# Mutating a nanobody against a histidine triad protein

The starting design was a 116-residue nanobody modelled against a histidine triad protein from the Parcubacteria group.

Target: MCIFCSIASGETPAHRLYEDEKTLAFLEIDPSSPGHTMVIPQKHVEDFMDLDGNLMSAVMETVQKVAGMIEKGLGADNFTIGVNSGKIVGRHVEHVHVHIIPRFPDDGGHYIQGVVKRPVQDTLEEIREKITKHGN

Starting nanobody: QVQLQESGGGLVQAGGSLRLSCVASGRSSIFKLAVWFRQAPGKERKFVAAIHLEKIKYAESVKGRFTISRDNAKNTVHLQMNSLKPEDTAVYYCHSIYSLGAYQYWGKGTQVTVSS

Co-folded model of the target and the binder:
């Protein structure tokens, strides 16, 4: 059992913002900005790539709803919204969670493409071909 | 490097008491949310008690018998376990959460065995 499963069951306390049958939203306890929120599926799904379409849709609908609640409550109308997928990108959380990070003028943050910098050696066409030749 | 060390487990007769401690080293003040879990042989890890700031929650099966507390000066979380029952037999794990999305730490566990 992971900590997010324990929060979803109601055993471990959290600052809940929204809950329905499939999803739960609660505040991060070490927030990057006021209103930094986690949205999770109620059931344990380890990675974004493992979500089925119905559950993925429910999670993202909750993300949108909760972002609207944050806007009304805090006056924050700019967000960075994202998911870390895979073992090397996150801090070892085994339950899918979507971050909602409210953005403010001069908040010291970067836009989402600034998270990573790795030089690209191949041409765009070479990369496109590698990606599409197995499933497109 | 953060390490959690549980201690205070052991063998005790039903009706007895034990006090578990979880000490964090390598970095001070890592207990924003502290949770005790336990795992009986062949079973899933289950919630026992949590403390976050002043808010405390217990599993129904331990309410009134167990008490969680925190000593910030010693970077330690305790679980006082009274009126122990054979059903409390498990490995007890300390879980420290500094950030829900990133910085979480587990101890290696301490065995509690309650004989009837």

Numbering is sequential along each chain and follows no antibody scheme. All structures and outcomes were computed, and none was confirmed by experiment.

The nanobody's CDR3 set L100 among target F4, I7, F26, E28 and I29, while S99 and the backbones of L100 and G101 hydrogen-bonded to target E28. CDR1 reached target T12, I29 and D30, and CDR2 lay along the target's G10–P13 loop and against I29. Framework residues also touched the target. This design was the first reference, meaning the best so far, on which new mutations were made and judged.

## A50K/L100R/G101R

In CDR2, A50 rested on target P13. In CDR3, L100 occupied the hydrophobic patch and, like G101, bonded to target E28. The design underperformed badly in silico and could not be placed reliably. Three long, charged side chains may have been too much for snug or nonpolar sites.

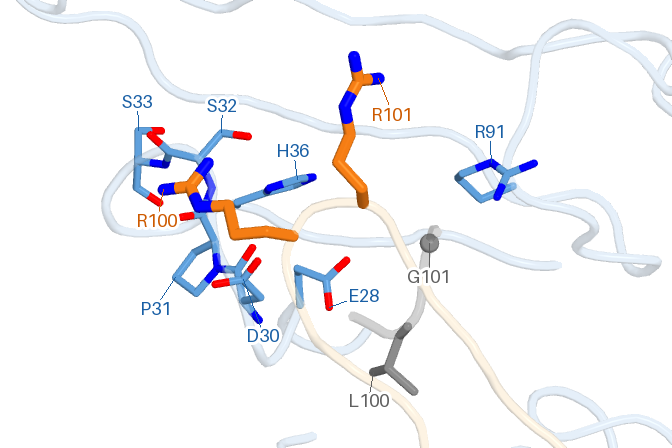
L100R/G101R overlaid on the reference pose near target E28, D30 and H36, with old side chains gray, new ones orange and target residues blue. Here and below, any dashes link polar atoms that lie close in one sampled model; the text goes by what most predictions agree on, which may be fewer bonds.

## L33D/Y98N/S99F

L33 in CDR1 touched target T12, while in CDR3, Y98 met target D30 and S99 bonded to target E28. This was a far poorer predicted binder, with no dependable pose. Losing the serine hydroxyl or charging a nonpolar contact could each have contributed.

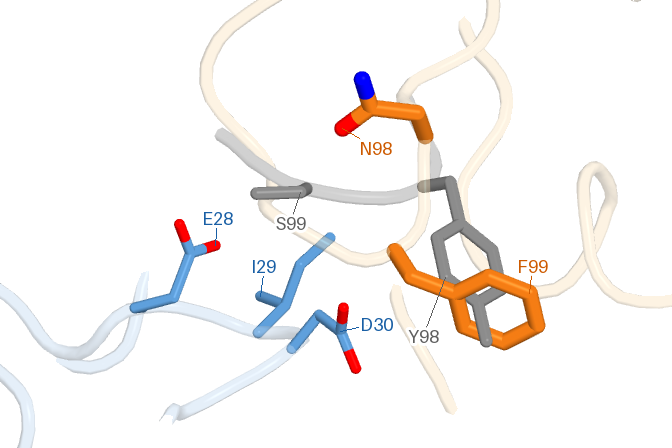
S99F/Y98N overlaid on the reference pose beside target E28, I29 and D30.

## Y103P

Y103 in CDR3 had no consistent partner on the target. With proline there, the design matched the reference in silico and was not kept. P103 lay against target H92, and binder L33 and K55 picked up target I3 and P13, respectively. Extra contacts alone did not ensure a better prediction.

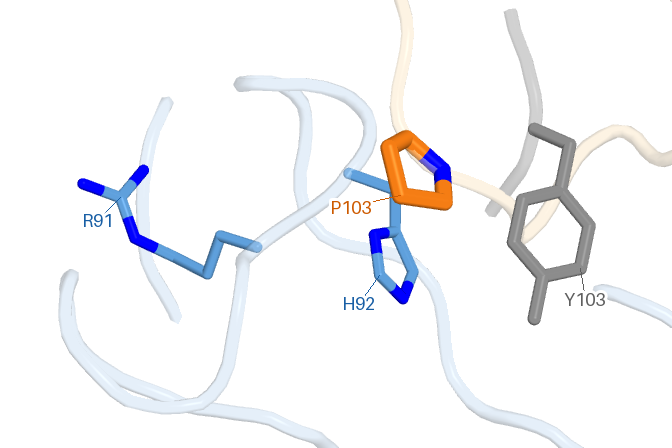
Y103P beside target R91 and H92.

## I97T/G101P

Within CDR3, I97 leaned on target I3, and the G101 backbone bonded to target E28. Predicted binding fell sharply, and no reliable pose emerged. Proline lacks an amide hydrogen and restricts the backbone, so it may have disrupted that bond, although threonine's reduced hydrophobic surface could also have mattered.

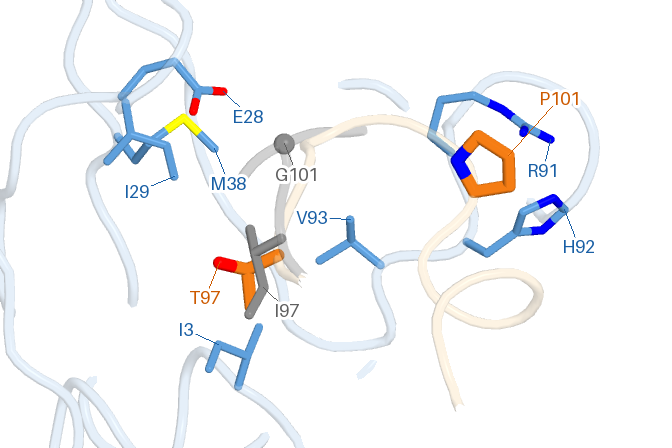
G101P/I97T overlaid on the reference pose near target I3, E28 and H92.

## G101S/A102G

G101 held target E28 through its backbone alone, and its CDR3 neighbor A102 made no lasting contact. The design outperformed the reference in silico and replaced it.

S101 kept the backbone bond and added a side-chain bond to target E28, while G102 grazed target H92. Binder L100 also gained target M38, and Y103 settled against target H92. A small hydroxyl suits a carboxylate partner, which may explain the gain, but the flexibility of G102 could share the credit.

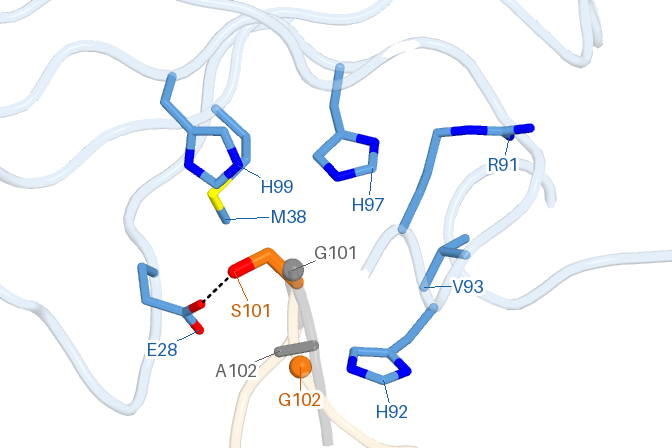
G101S/A102G among target E28, M38 and H92.

## V35Y

V35 in CDR1 only brushed target T12. Tyrosine made this a much poorer predicted binder, whose placement was uncertain. There was probably no room for the ring, either at the interface or within the nanobody. A light contact need not mean free space.

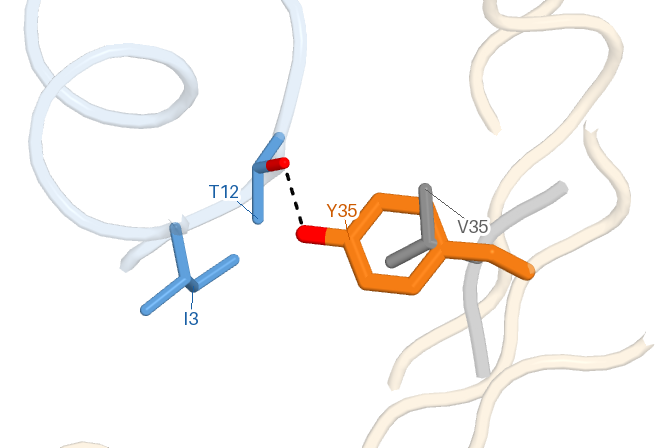
V35Y near target I3 and T12.

## Y103P on the G101S/A102G background

In the current reference, binder Y103 lay against target H92. This time the proline design was a better predicted binder, and it became the reference. P103 touched the same histidine, so the contacts do not explain the gain. Proline may have steadied a loop that now had glycine next door. A mutation's value can change with its neighbors.

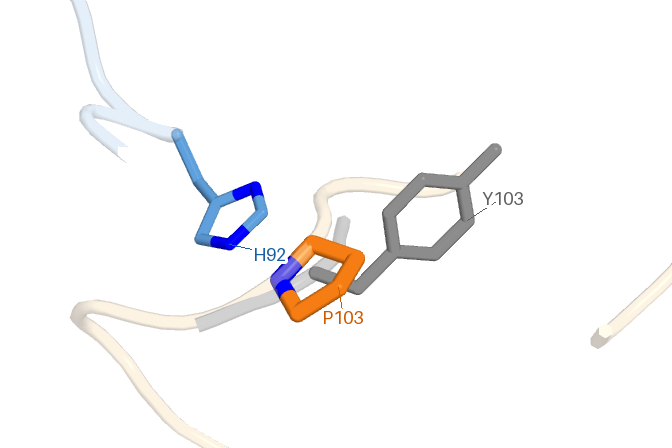
Y103P against target H92.

## F31L/H52L/K55M

F31 in CDR1 had no stable target contact. In CDR2, H52 rested on target I29 and K55 skimmed target H15. The combination outperformed the reference in silico and was carried forward.

L52 and M55 both pressed against target P13 and H15, and L52 retained target I29. L31 remained out of contact, while binder L100 regained target F4. Nonpolar side chains plausibly fitted the proline and histidine rings better, though no mutation was tested alone.

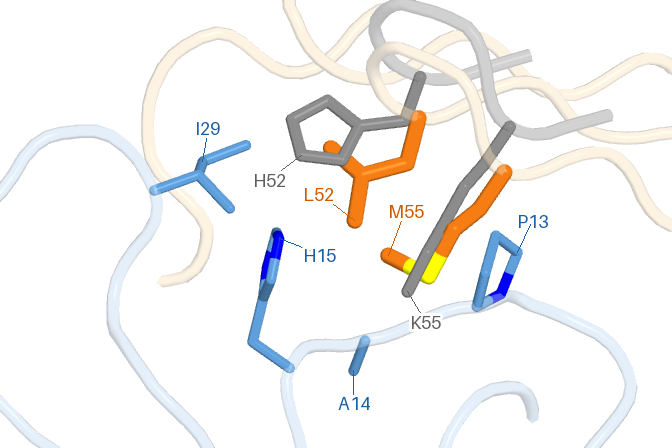
H52L/K55M beside target P13, H15 and I29.

## M55L/K57R/Y98M

Binder M55 covered target P13 and H15, K57 touched target P13 and bonded to the target's G10 backbone, and Y98 grazed target I29 and D30. The design underperformed in silico.

L55 and M98 kept the same partners, while R57 traded the hydrogen bond for contact with target E11. Binder I97 and Q104 lost target I3 and V93, respectively. Similar losses were tolerated in other designs, so a poorer fit of branched leucine is one possible cause.

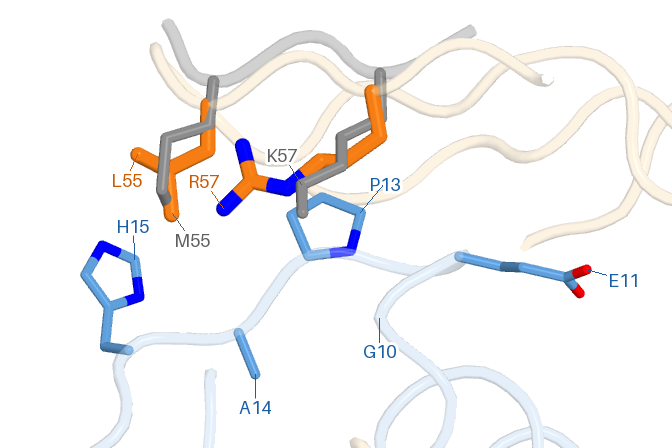
M55L/K57R along target G10, E11, P13 and H15.

## Y98P

Y98 in CDR3 made only glancing contact with target I29 and D30. Proline left predicted binding about level, and the reference stood. P98 brushed the same residues, suggesting that the aromatic ring contributed little. The bond from binder K57 to target G10 disappeared at no evident cost, as did the contacts of binder Q104 and W106 with target V93 and M1.

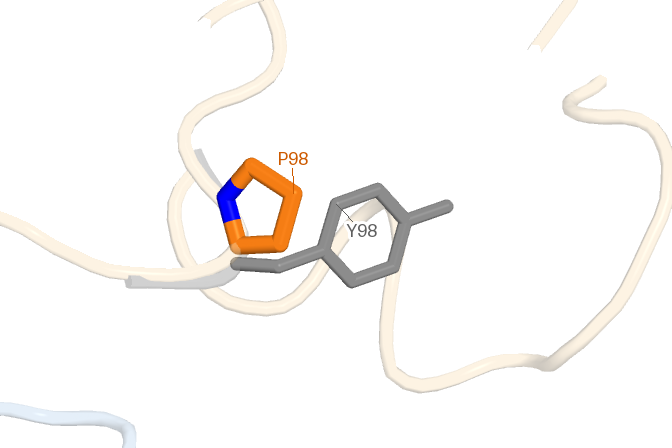
Y98P, with no target residue close enough to be drawn.

## K32M/Y98W/S101Y

K32 in CDR1 bonded to the backbone of target I29, Y98 sat at the interface's edge, and S101 held target E28 by backbone and side chain. The result was a far poorer predicted binder.

M32 still touched target I29, and W98 remained peripheral. Y101 spread across target E28, H36, M38 and H99, but the hydrogen bonds from binder positions 32, 57 and 101 were gone. Added bulk apparently could not replace well-placed polar groups.

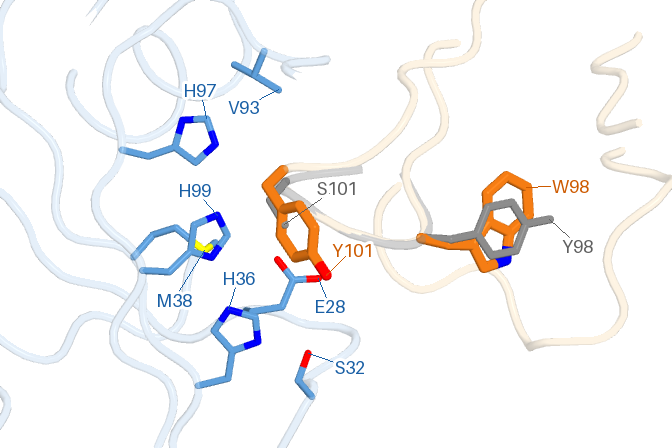
S101Y/Y98W near target E28, H36, M38 and H99.

## L53Y/Y98N/L100V

L53 in CDR2 lightly touched target H15, Y98 skimmed target I29 and D30, and L100 filled the hydrophobic patch. In silico, this design underperformed the reference.

Y53 made fuller contact with target H15 and N98 stayed marginal, but V100 no longer reached target I7 or M38. Several outlying contacts also shifted. Valine was probably too short for the patch, though its effect was not isolated.

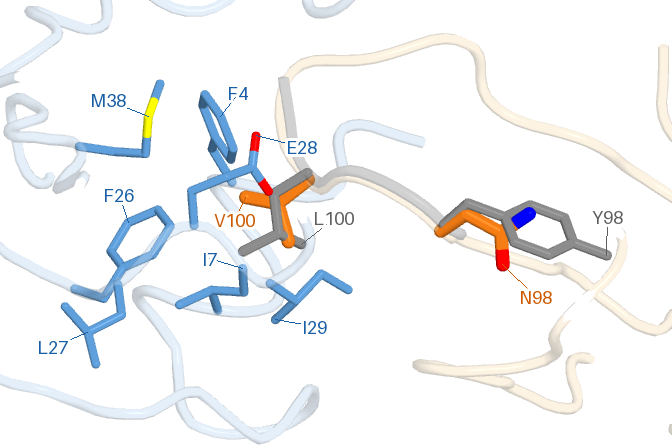
L100V/Y98N with target F4, I7, F26 and M38.

## L52G/S99G/S101R

Binder L52 spanned target P13, H15 and I29, while S99 and S101 both bonded to target E28. The design underperformed by a wide margin in silico, leaving no trustworthy pose. It removed a hydrophobic contact and both hydroxyls at once, and arginine, despite complementing glutamate's charge, may have been too long for the site.

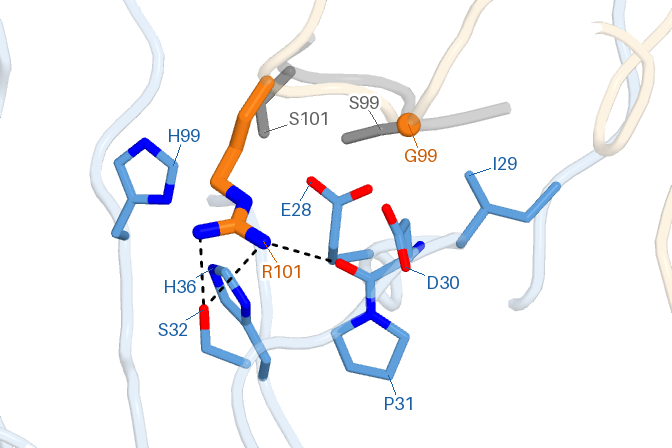
S101R/S99G near target E28, I29, D30 and H36.

## L100N

L100 in CDR3 nestled among target F4, I7, F26, E28, I29 and M38. Asparagine alone produced a poorer predicted binder.

N100 kept the backbone bond to target E28 and added a hydrogen bond to the target's I29 backbone, but lost target I7 and M38. The side-chain bonds of binder S101 and K57 also vanished. The new polar interaction seemingly did not repay the loss of nonpolar packing.

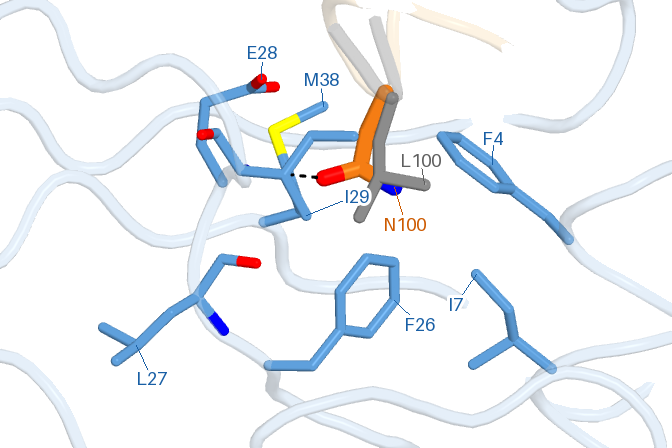
L100N among target F4, I7, F26, I29 and M38.

## K57R/Y98P

K57 in CDR2 engaged target G10 and P13, and Y98 in CDR3 just reached target I29 and D30. The design performed on a par with the reference in silico and was not adopted.

R57 lay against target E11 and P13 without the G10 bond, and P98 stayed peripheral. Binder S99 gained target D30, while A50 and Q104 lost their contacts. Arginine's long, cationic side chain may have been an adequate substitute for lysine's.

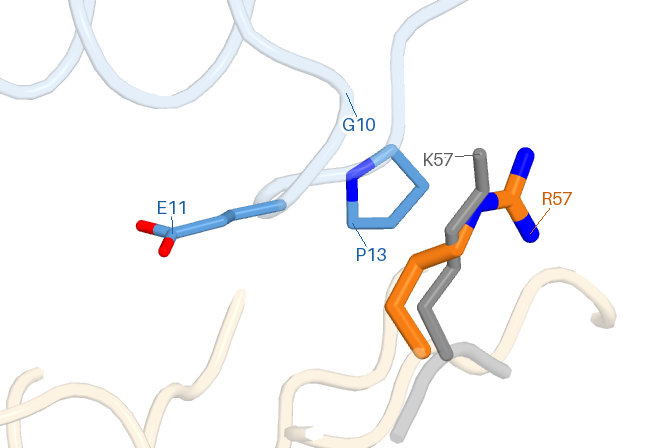
K57R beside target G10, E11 and P13.

## K57R/I97P

Binder K57 bonded to the target's G10 backbone, and I97 in CDR3 rested on target I3. Predicted binding was essentially unchanged, so the reference remained.

R57 again met target E11 and P13. P97 left target I3 and only grazed target I29, and binder L100 lost its packing against target E28. The isoleucine contact appeared dispensable, at least alongside R57.

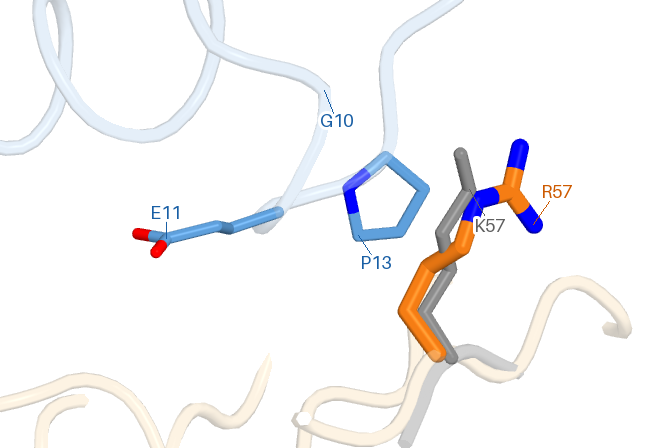
K57R near target G10, E11 and P13.

## The design with F31L/H52L/K55M/G101S/A102G/Y103P

The best design carried these six mutations. It was a far better predicted binder than the start, with a confidently modelled interface.

Final nanobody: QVQLQESGGGLVQAGGSLRLSCVASGRSSILKLAVWFRQAPGKERKFVAAILLEMIKYAESVKGRFTISRDNAKNTVHLQMNSLKPEDTAVYYCHSIYSLSGPQYWGKGTQVTVSS

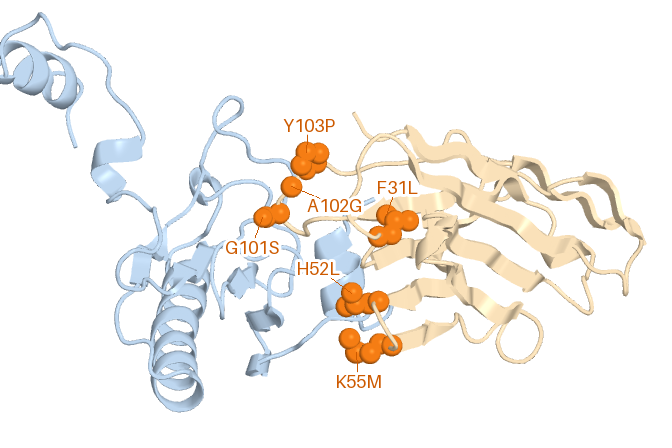
The whole final complex, with the target pale blue, the binder pale orange and side chains that differ from the start as orange spheres.

## What this target wants from a binder

The predictions favored an interface centered on binder positions 99–101. Leucine at 100 filled the patch formed by target F4, I7, F26, I29 and M38, while serines on either side hydrogen-bonded to target E28. Proline at 103, against target H92, helped once S101 and G102 were present.

They also favored nonpolar side chains at binder positions 52 and 55, over target P13 and H15. Binder K32 supplied a hydrogen bond to the target's I29 backbone, although its value was never tested alone. Binder position 57 tolerated arginine, and 97 and 98 tolerated proline.

The predictions argued against shorter, polar or charged replacements for binder L100, bulky residues or proline at 101, loss of the hydroxyl at 99, and tyrosine at 35. Of these, only L100N and V35Y were isolated, so the other cautions are inferences from combined mutations.